# Mutations in a nanobody against HisH

The target was imidazole glycerol phosphate synthase subunit HisH.

Target sequence: MKNIGIINCGMGNLHSVSNAISNIGFNPVIINASKDLVSFACSALVLPGVGSFDLAIDRLEKKNLIEPVKLWIQEDRPFVGICLGLQLLFEGSDEGSKPGLKIFNGYVSQFKHSLVKKVPHMGWNKLYFNRFNTIDNLVPHYFHYDLQPWAYFVHSYYIEPKDCYTFNTTSLTFYGKQKIVSSISYNNILATQFHPEKSGLFGLFILKRFLSSY

Starting nanobody, numbered sequentially along the chain: EVQLVESGGGLVQAGGSLRLFCAASGFTFSSHFMAWLRQAPGKRREWVAMINTGGYTDYADSVKDRFTISRDNAKNTVSLQMNSLKPEDTAIYFCAAEVWFTGSDFYTDYWGQGTQVTVSS

A model of the two together, with the target as the first chain:
Amino acid sequence: MKNIGIINCGMGNLHSVSNAISNIGFNPVIINASKDLVSFACSALVLPGVGSFDLAIDRLEKKNLIEPVKLWIQEDRPFVGICLGLQLLFEGSDEGSKPGLKIFNGYVSQFKHSLVKKVPHMGWNKLYFNRFNTIDNLVPHYFHYDLQPWAYFVHSYYIEPKDCYTFNTTSLTFYGKQKIVSSISYNNILATQFHPEKSGLFGLFILKRFLSSY
Amino acid sequence: EVQLVESGGGLVQAGGSLRLFCAASGFTFSSHFMAWLRQAPGKRREWVAMINTGGYTDYADSVKDRFTISRDNAKNTVSLQMNSLKPEDTAIYFCAAEVWFTGSDFYTDYWGQGTQVTVSS
């Protein structure tokens, strides 16, 4: 059974992510320090989170996890970012003043009231997929013909990528008049604005397909 | 700033062939999936063919084996070779950049003005 490291940035409910990982046949282990990455021999990392961008960065810094996470990604090892974990991959956020992990070019922006009626974006919403999705050619095909894919969202900020050359946009979602990049991939990175651990069979299927490829 | 300009449409007899062209500008063409859509009178716009950045293609069932999409990244063009045309292929054909699907529905940020294809029986 493969160990999947769940990074504890002190934010959000790690229980839901752990349960999802267990339910799809992997062993979730909590990463509190860089030594945990070595001692558990993790086959993949998950960076979950909700809430404050700056607080998450501060807590990762305090745990000395910033550079180990960047190195993990630089070495092209399997990585999943969920909600805040997607946002932390970018340069920074309107929510705060601290730099993100700067894996990708782009910025995290606040919803504009001229485009959306309520903040946060909370609840189930549709995903739009490109039929040539790069994570797994079966994923877009399966969801186009068996299910209209819906996922669970809870966020007040959204990514605005600067350059699509460095990663693939794997899904879009519309909230009011705002177009949202709802998931991305690059090499062995999967990152979603939605919560796959709270998105029913669709969410579990995505996690299982991605983590089983390694 | 994105522009997609279609050409090559016209009137053709059933069983004939046409080749459509699309000239693209205002974005990095080689980094985007391209597609052809069509809309017949009184019908919803439908997807016809797609081609990804690496040249992999996909087709709607109604045109598979009759139509061929291709791209030229050096010239920023995409084309659609249409063979064995049928009267039901009569439509305005649109070039599109990036087409996204949810079930049978789709979305695209950019599509051109279109070029008319009319297939007479």
């Amino acid at each position: 059974m493969k160990n999947i490291g769940i990074i504890n940035c002190g934010m959000g409910n790690l229980h839901s992510v752990s349960n999802a990982i267990s339910n799809i046949g992997f062993n979730p282990v909590i990463i509190n320090a860089s030594k945990d990455l070595v001692s558990f021999a993790c086959s993949a990392l998950v960076l979950p989170g909700v809430g404050s961008f700056d607080l998450a960065i501060d807590r990762l810094e305090k745990k000395n996890l910033i550079e180990p996470v960047k190195l993990w990604i630089q070495e092209d090892r399997p990585f999943v970012g969920i909600c805040l974990g997607l946002q932390l991959l970018f340069e920074g956020s309107d929510e705060g003043s601290k730099p993100g992990l700067k894996i990708f070019n782009g910025y995290v922006s606040q919803f504009k009231h001229s485009l959306v009626k309520k903040v946060p974006h909370m609840g189930w919403n549709k995903l739009y997929f490109n039929r040539f999705n790069t994570i797994d050619n079966l994923v877009p095909h399966y969801f186009h013909y068996d299910l209209q894919p819906w996922a669970y969202f809870v966020h007040s900020y959204y990514i605005e990528p600067k350059d699509c050359y460095t990663f693939n946009t794997t899904s879009l979602t519309f909230y009011g008049k705002q177009k949202i990049v709802s998931s991305i991939s690059y090499n062995n990175i999967l990152a979603t604005q939605f919560h796959p651990e709270k998105s029913g069979l669709f969410g579990l299927f995505i996690l299982k397909r991605f983590l089983s490829s390694y | 700033e994105v522009q997609l300009v279609e050409s090559g449409g016209g009137l053709v007899q059933a069983g004939g062939s046409l080749r459509l062209f699309c000239a693209a500008s205002g974005f990095t063409f080689s980094s985007h999936f391209m597609a052809w859509l069509r809309q017949a009178p009184g019908k919803r716009r439908e997807w016809v063919a797609m081609i990804n950045t690496g040249g992999y293609t996909d087709y709607a069932d109604s045109v598979k084996d009759r139509f061929t999409i291709s791209r030229d990244n050096a010239k920023n063009t995409v084309s659609l070779q249409m063979n064995s045309l049928k009267p039901e292929d009569t439509a305005i054909y649109f070039c599109a950049a990036e087409v996204w699907f949810t079930g049978s529905d789709f979305y695209t940020d950019y599509w051109g003005q279109g070029t008319q294809v009319t297939v007479s029986s």

All structures and binding effects described here were computed, and only experiments could confirm them.

## Met50 to Tyr and Thr57 to Trp

In the binder's CDR2, Met50 lay against target Arg131 and Phe132, while Thr57 grazed Phe132. Weaker binding was computed for the variant with Tyr50 and Trp57. Tyr50 retained only the Phe132 contact, Trp57 added nothing, and binder Phe33 lost hold of Phe132. The two larger rings may have crowded this target loop.

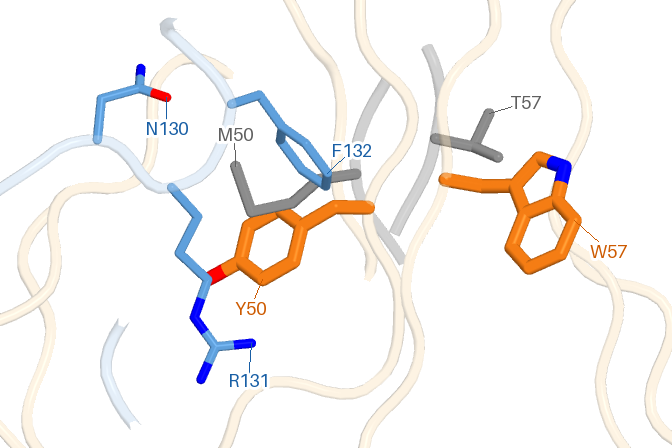
Met50 to Tyr and Thr57 to Trp, with old side chains in gray, new ones in orange, and target Asn130, Arg131 and Phe132 in blue. Dashes in these pictures mark polar contacts in a single prediction; the text counts only contacts that most of the models share.

## Glu98 to Gln and Tyr107 to Glu

In CDR3, Glu98 brushed target Asn130, and Tyr107 rested on target Tyr128, Phe174 and Lys179. Once Gln98 and Glu107 were introduced, the predicted interaction was severely undermined. The nanobody could no longer be placed reliably on the target. A carboxylate was probably a poor substitute for a ring on this aromatic patch, although neither mutation was tested alone.

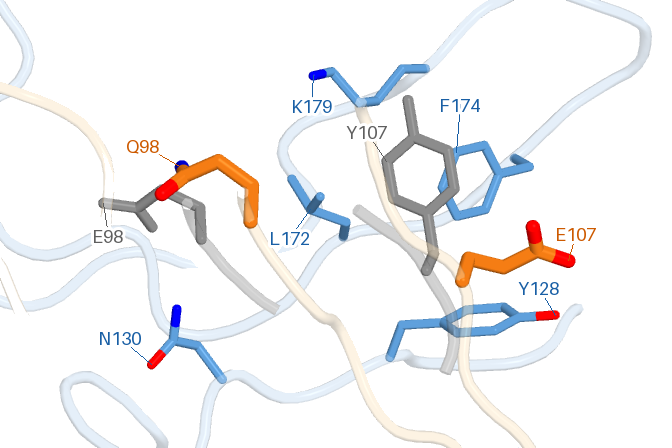
Tyr107 to Glu and Glu98 to Gln, with target Tyr128, Asn130, Phe174 and Lys179.

## Ser104 to Lys and Asp105 to Glu

Neither Ser104 nor Asp105 of CDR3 had a lasting target contact. Changing them to Lys and Glu left predicted binding essentially as it was. Glu105 formed a salt bridge with target Lys126, and Lys104 skimmed target Tyr145. The ion pair may have done little more than repay the cost of shedding water.

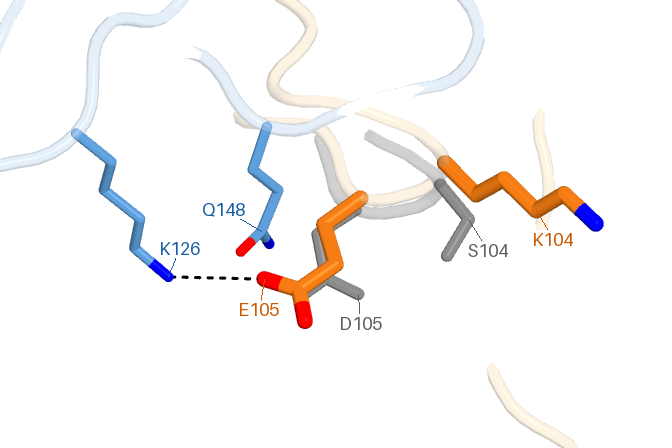
Asp105 to Glu and Ser104 to Lys, with target Lys126 and Gln148.

## Ser31 to Asp and Asp105 to Glu

Ser31 of CDR1 leaned on target Tyr165, whereas Asp105 had no steady partner. Modelled binding by the variant with Asp31 and Glu105 resembled that of the running best, still the starting design. Asp31 stayed on Tyr165, and Glu105 paired with target Lys126 and hydrogen-bonded to target Tyr128. Losses elsewhere, including the backbone hydrogen bond from binder Val99 to target Asn130, may have offset these gains.

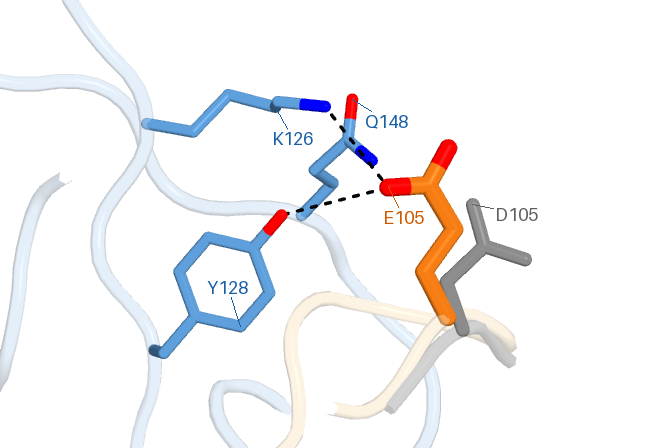
Asp105 to Glu, with target Lys126, Tyr128 and Gln148.

## Tyr56 to Glu and Asp105 to Glu

Tyr56 of CDR2 only just reached target Phe132, and Asp105 remained unengaged. Tighter binding was computed with Glu at both positions, and this variant became the running best. Glu56 settled against Phe132, while Glu105 again bridged to target Lys126. Since Glu105 had brought no gain in two other pairings, Glu56 or the combination was the likelier cause.

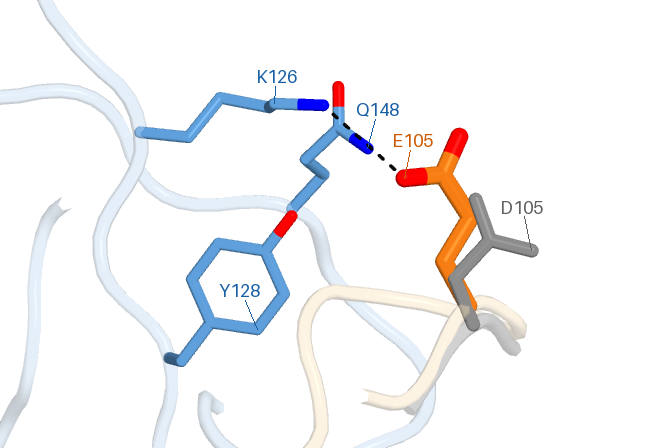
Asp105 to Glu, beside target Lys126, Tyr128 and Gln148.

## Ser31 to Asp and Ala97 to Val

Ser31 touched target Tyr165, while Ala97, at the base of CDR3, made no stable target contact. With Asp31 and Val97 in place, the predicted interaction was preserved much as in the running best. Asp31 kept the Tyr165 contact and Val97 found no partner, which probably gave the target little new to recognize.

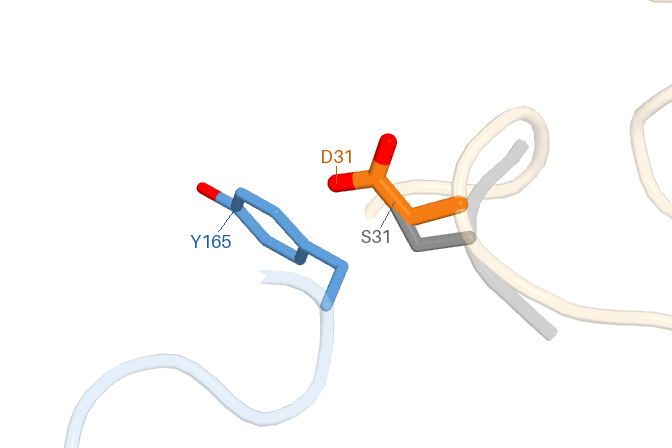
Ser31 to Asp, with target Tyr165.

## Ser31 to Asp and Ala97 to Thr

Ser31, on target Tyr165, again became Asp, and the unengaged Ala97 now became Thr. The pair strengthened predicted binding and was carried forward. Thr97 had no steady target contact, but binder Phe33 reached target Asn133, and binder Val99 regained a backbone hydrogen bond to target Asn130 that the running best had lost. Only residue 97 distinguished this variant from the preceding one, suggesting that its hydroxyl helped indirectly, perhaps by positioning CDR3.

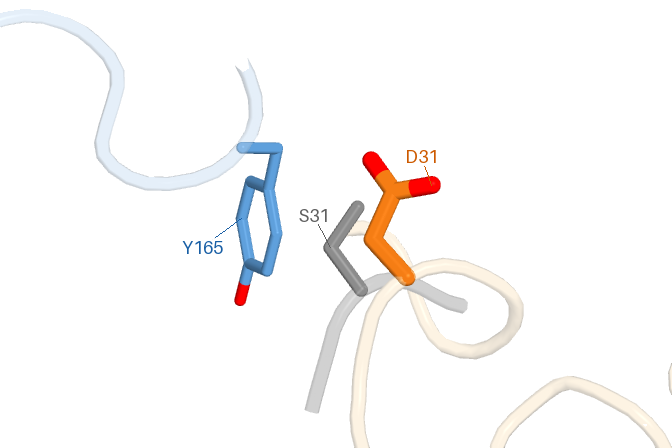
Ser31 to Asp, beside target Tyr165.

## Asp31 to Ser, Ser104 to Lys and Glu105 to Asp

Asp31 lay on target Tyr165, Ser104 was free, and Glu105 paired with target Lys126. Predicted binding by the variant with Ser31, Lys104 and Asp105 was close to that of the running best. Ser31 hydrogen-bonded to Tyr165 and Lys104 met target Asp146, while the shorter Asp105 gave up the salt bridge. Either the changes cancelled or each mattered little.

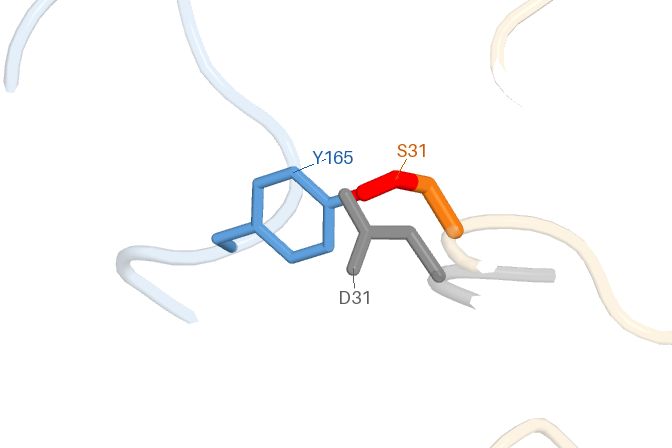
Asp31 to Ser, with target Tyr165.

## Thr108 to Ile

Thr108 of CDR3 had no persistent contact with the target. Essentially unaltered binding was computed for its mutation to Ile. The new side chain was equally unengaged, so its added hydrophobic surface presumably went unused.

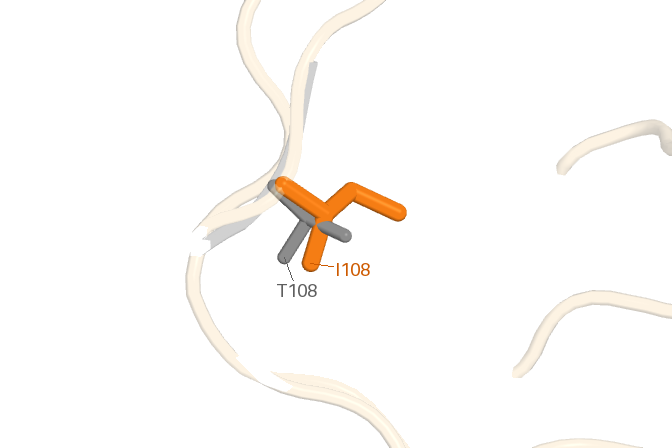
Thr108 to Ile, with no target residue near enough to be drawn.

## Trp100 to Val and Thr102 to Tyr

In CDR3, Trp100 spanned target Tyr128, Phe129, Asn130, Thr169, Ser171 and Leu172. Binder Thr102 touched Tyr128 and hydrogen-bonded to the backbone of target Leu127. Once they became Val and Tyr, the modelled interaction was greatly weakened.

Val100 fell short of Thr169 and Ser171. Tyr102 gained contacts with target Lys126, Gln148, Pro149 and Trp150 but lost the bond to Leu127. These additions apparently could not replace a broad indole lying across the target's strands and a small hydroxyl fitted to its backbone, though each mutation's share remained unknown.

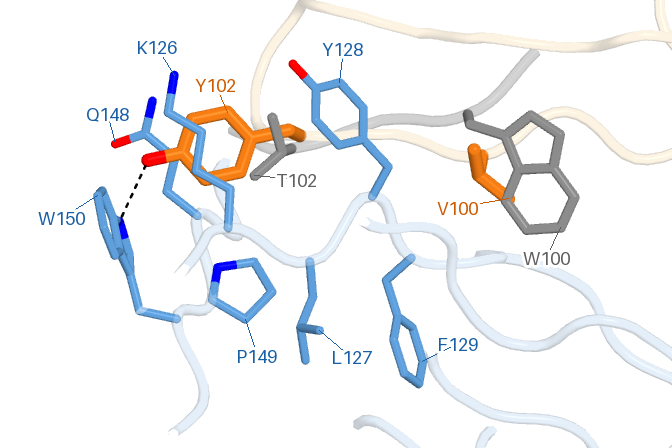
Trp100 to Val and Thr102 to Tyr, with target Lys126 through Phe129 and Gln148 through Trp150.

## Asp31 to Ser and Ser104 to Lys

Asp31 rested on target Tyr165, and Ser104 lacked a partner. Replacing them with Ser and Lys left expected binding about where it was. Ser31 barely met Tyr165, while Lys104 lay against target Asp146. The similar result obtained earlier, when Asp105 accompanied these mutations, implied that the Glu105 salt bridge contributed little here.

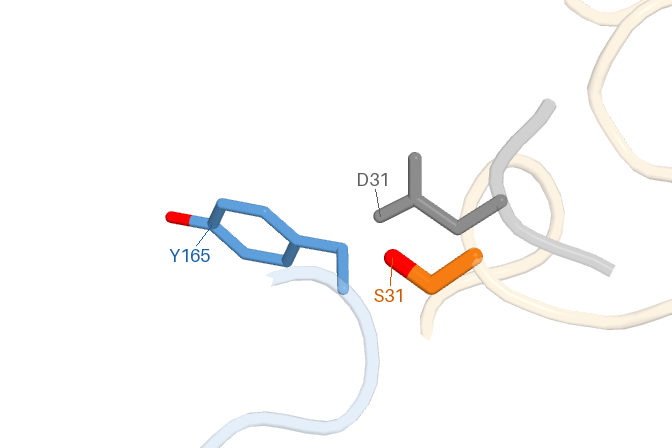
Asp31 to Ser, beside target Tyr165.

## Ser104 to Arg

Ser104, still without a steady contact, was mutated alone to Arg. Computed binding by this variant resembled that of the running best. Arg104 formed a salt bridge with target Asp146, but binder Asp31 left target Tyr165 and binder Val99 lost its bond to target Asn130, possibly balancing the gain.

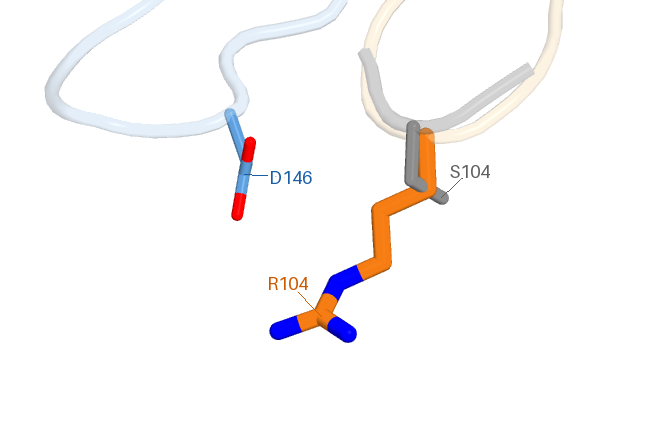
Ser104 to Arg, with target Asp146.

## Val99 to Ile and Ser104 to Lys

Val99 held target Asn130 through a backbone hydrogen bond, while Ser104 was unpaired. Mutating them to Ile and Lys strengthened predicted binding, giving a new running best. Ile99 kept the bond, and Lys104 contacted target Asp146. Earlier variants with Lys104 had shown no gain, pointing to Ile99 or the combination, although the contacts did not reveal why.

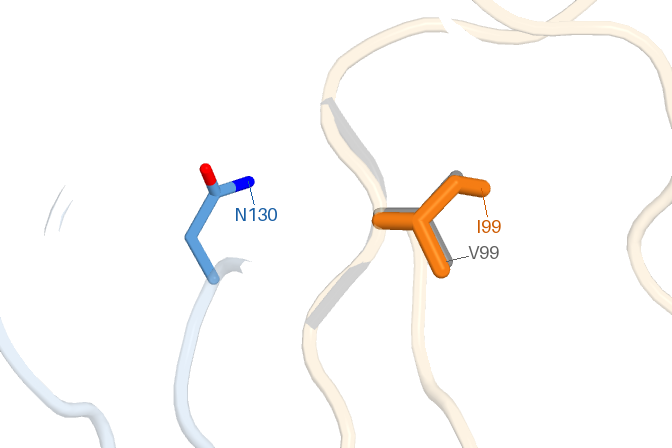
Val99 to Ile, with target Asn130.

## Ile99 to Val and Glu105 to Asp

Ile99 was bonded to target Asn130, and Glu105 to target Lys126. Predicted binding by the variant with Val99 and Asp105 trailed that of the running best. The backbone bond survived, but the salt bridge disappeared and binder Tyr107 lost contact with target Lys179. Because Asp105 had been tolerated before, removal of Ile99 was the more plausible cause, though it was not isolated.

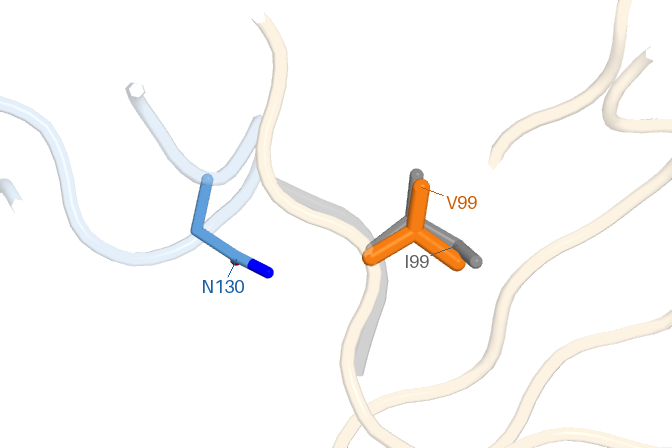
Ile99 to Val, with target Asn130.

## The final design and what the predictions favored

The best design overall carried Ser31 to Asp, Tyr56 to Glu, Ala97 to Thr, Val99 to Ile, Ser104 to Lys and Asp105 to Glu. It had a confidently modelled interface and was predicted to bind far better than the starting nanobody.

Final sequence: EVQLVESGGGLVQAGGSLRLFCAASGFTFSDHFMAWLRQAPGKRREWVAMINTGGETDYADSVKDRFTISRDNAKNTVSLQMNSLKPEDTAIYFCATEIWFTGKEFYTDYWGQGTQVTVSS

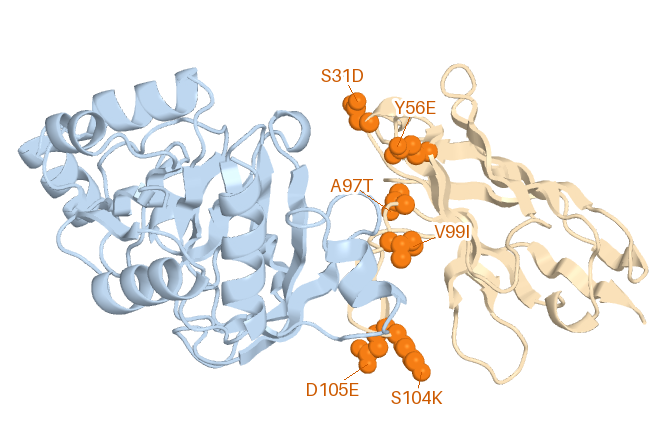
The final complex, with the target in pale blue, the binder in pale orange and the mutated side chains as orange spheres.

The predictions favored a CDR3 laid along the target strand from Lys126 to Phe129, with a large aromatic at binder position 100, backbone pairing by Phe101 and a small hydroxyl side chain at 102. Binder Tyr107 covered target Tyr128 and Phe174, while binder Asp58, Glu105 and Asp109 met target Arg131, Lys126 and Lys179, respectively. Binder Phe33, Trp47 and the flexible Met50 cradled the target loop around Arg131 and Phe132.

Predicted gains came in variants introducing Glu56, Thr97 and Ile99, whereas an extra salt bridge did not reliably help, and binder positions 31, 104 and 108 tolerated the residues tried. The changes to avoid, each tested only as a pair, were bulky rings at 50 and 57, Gln98 with an acid in place of Tyr107, and shrinking Trp100 while enlarging Thr102.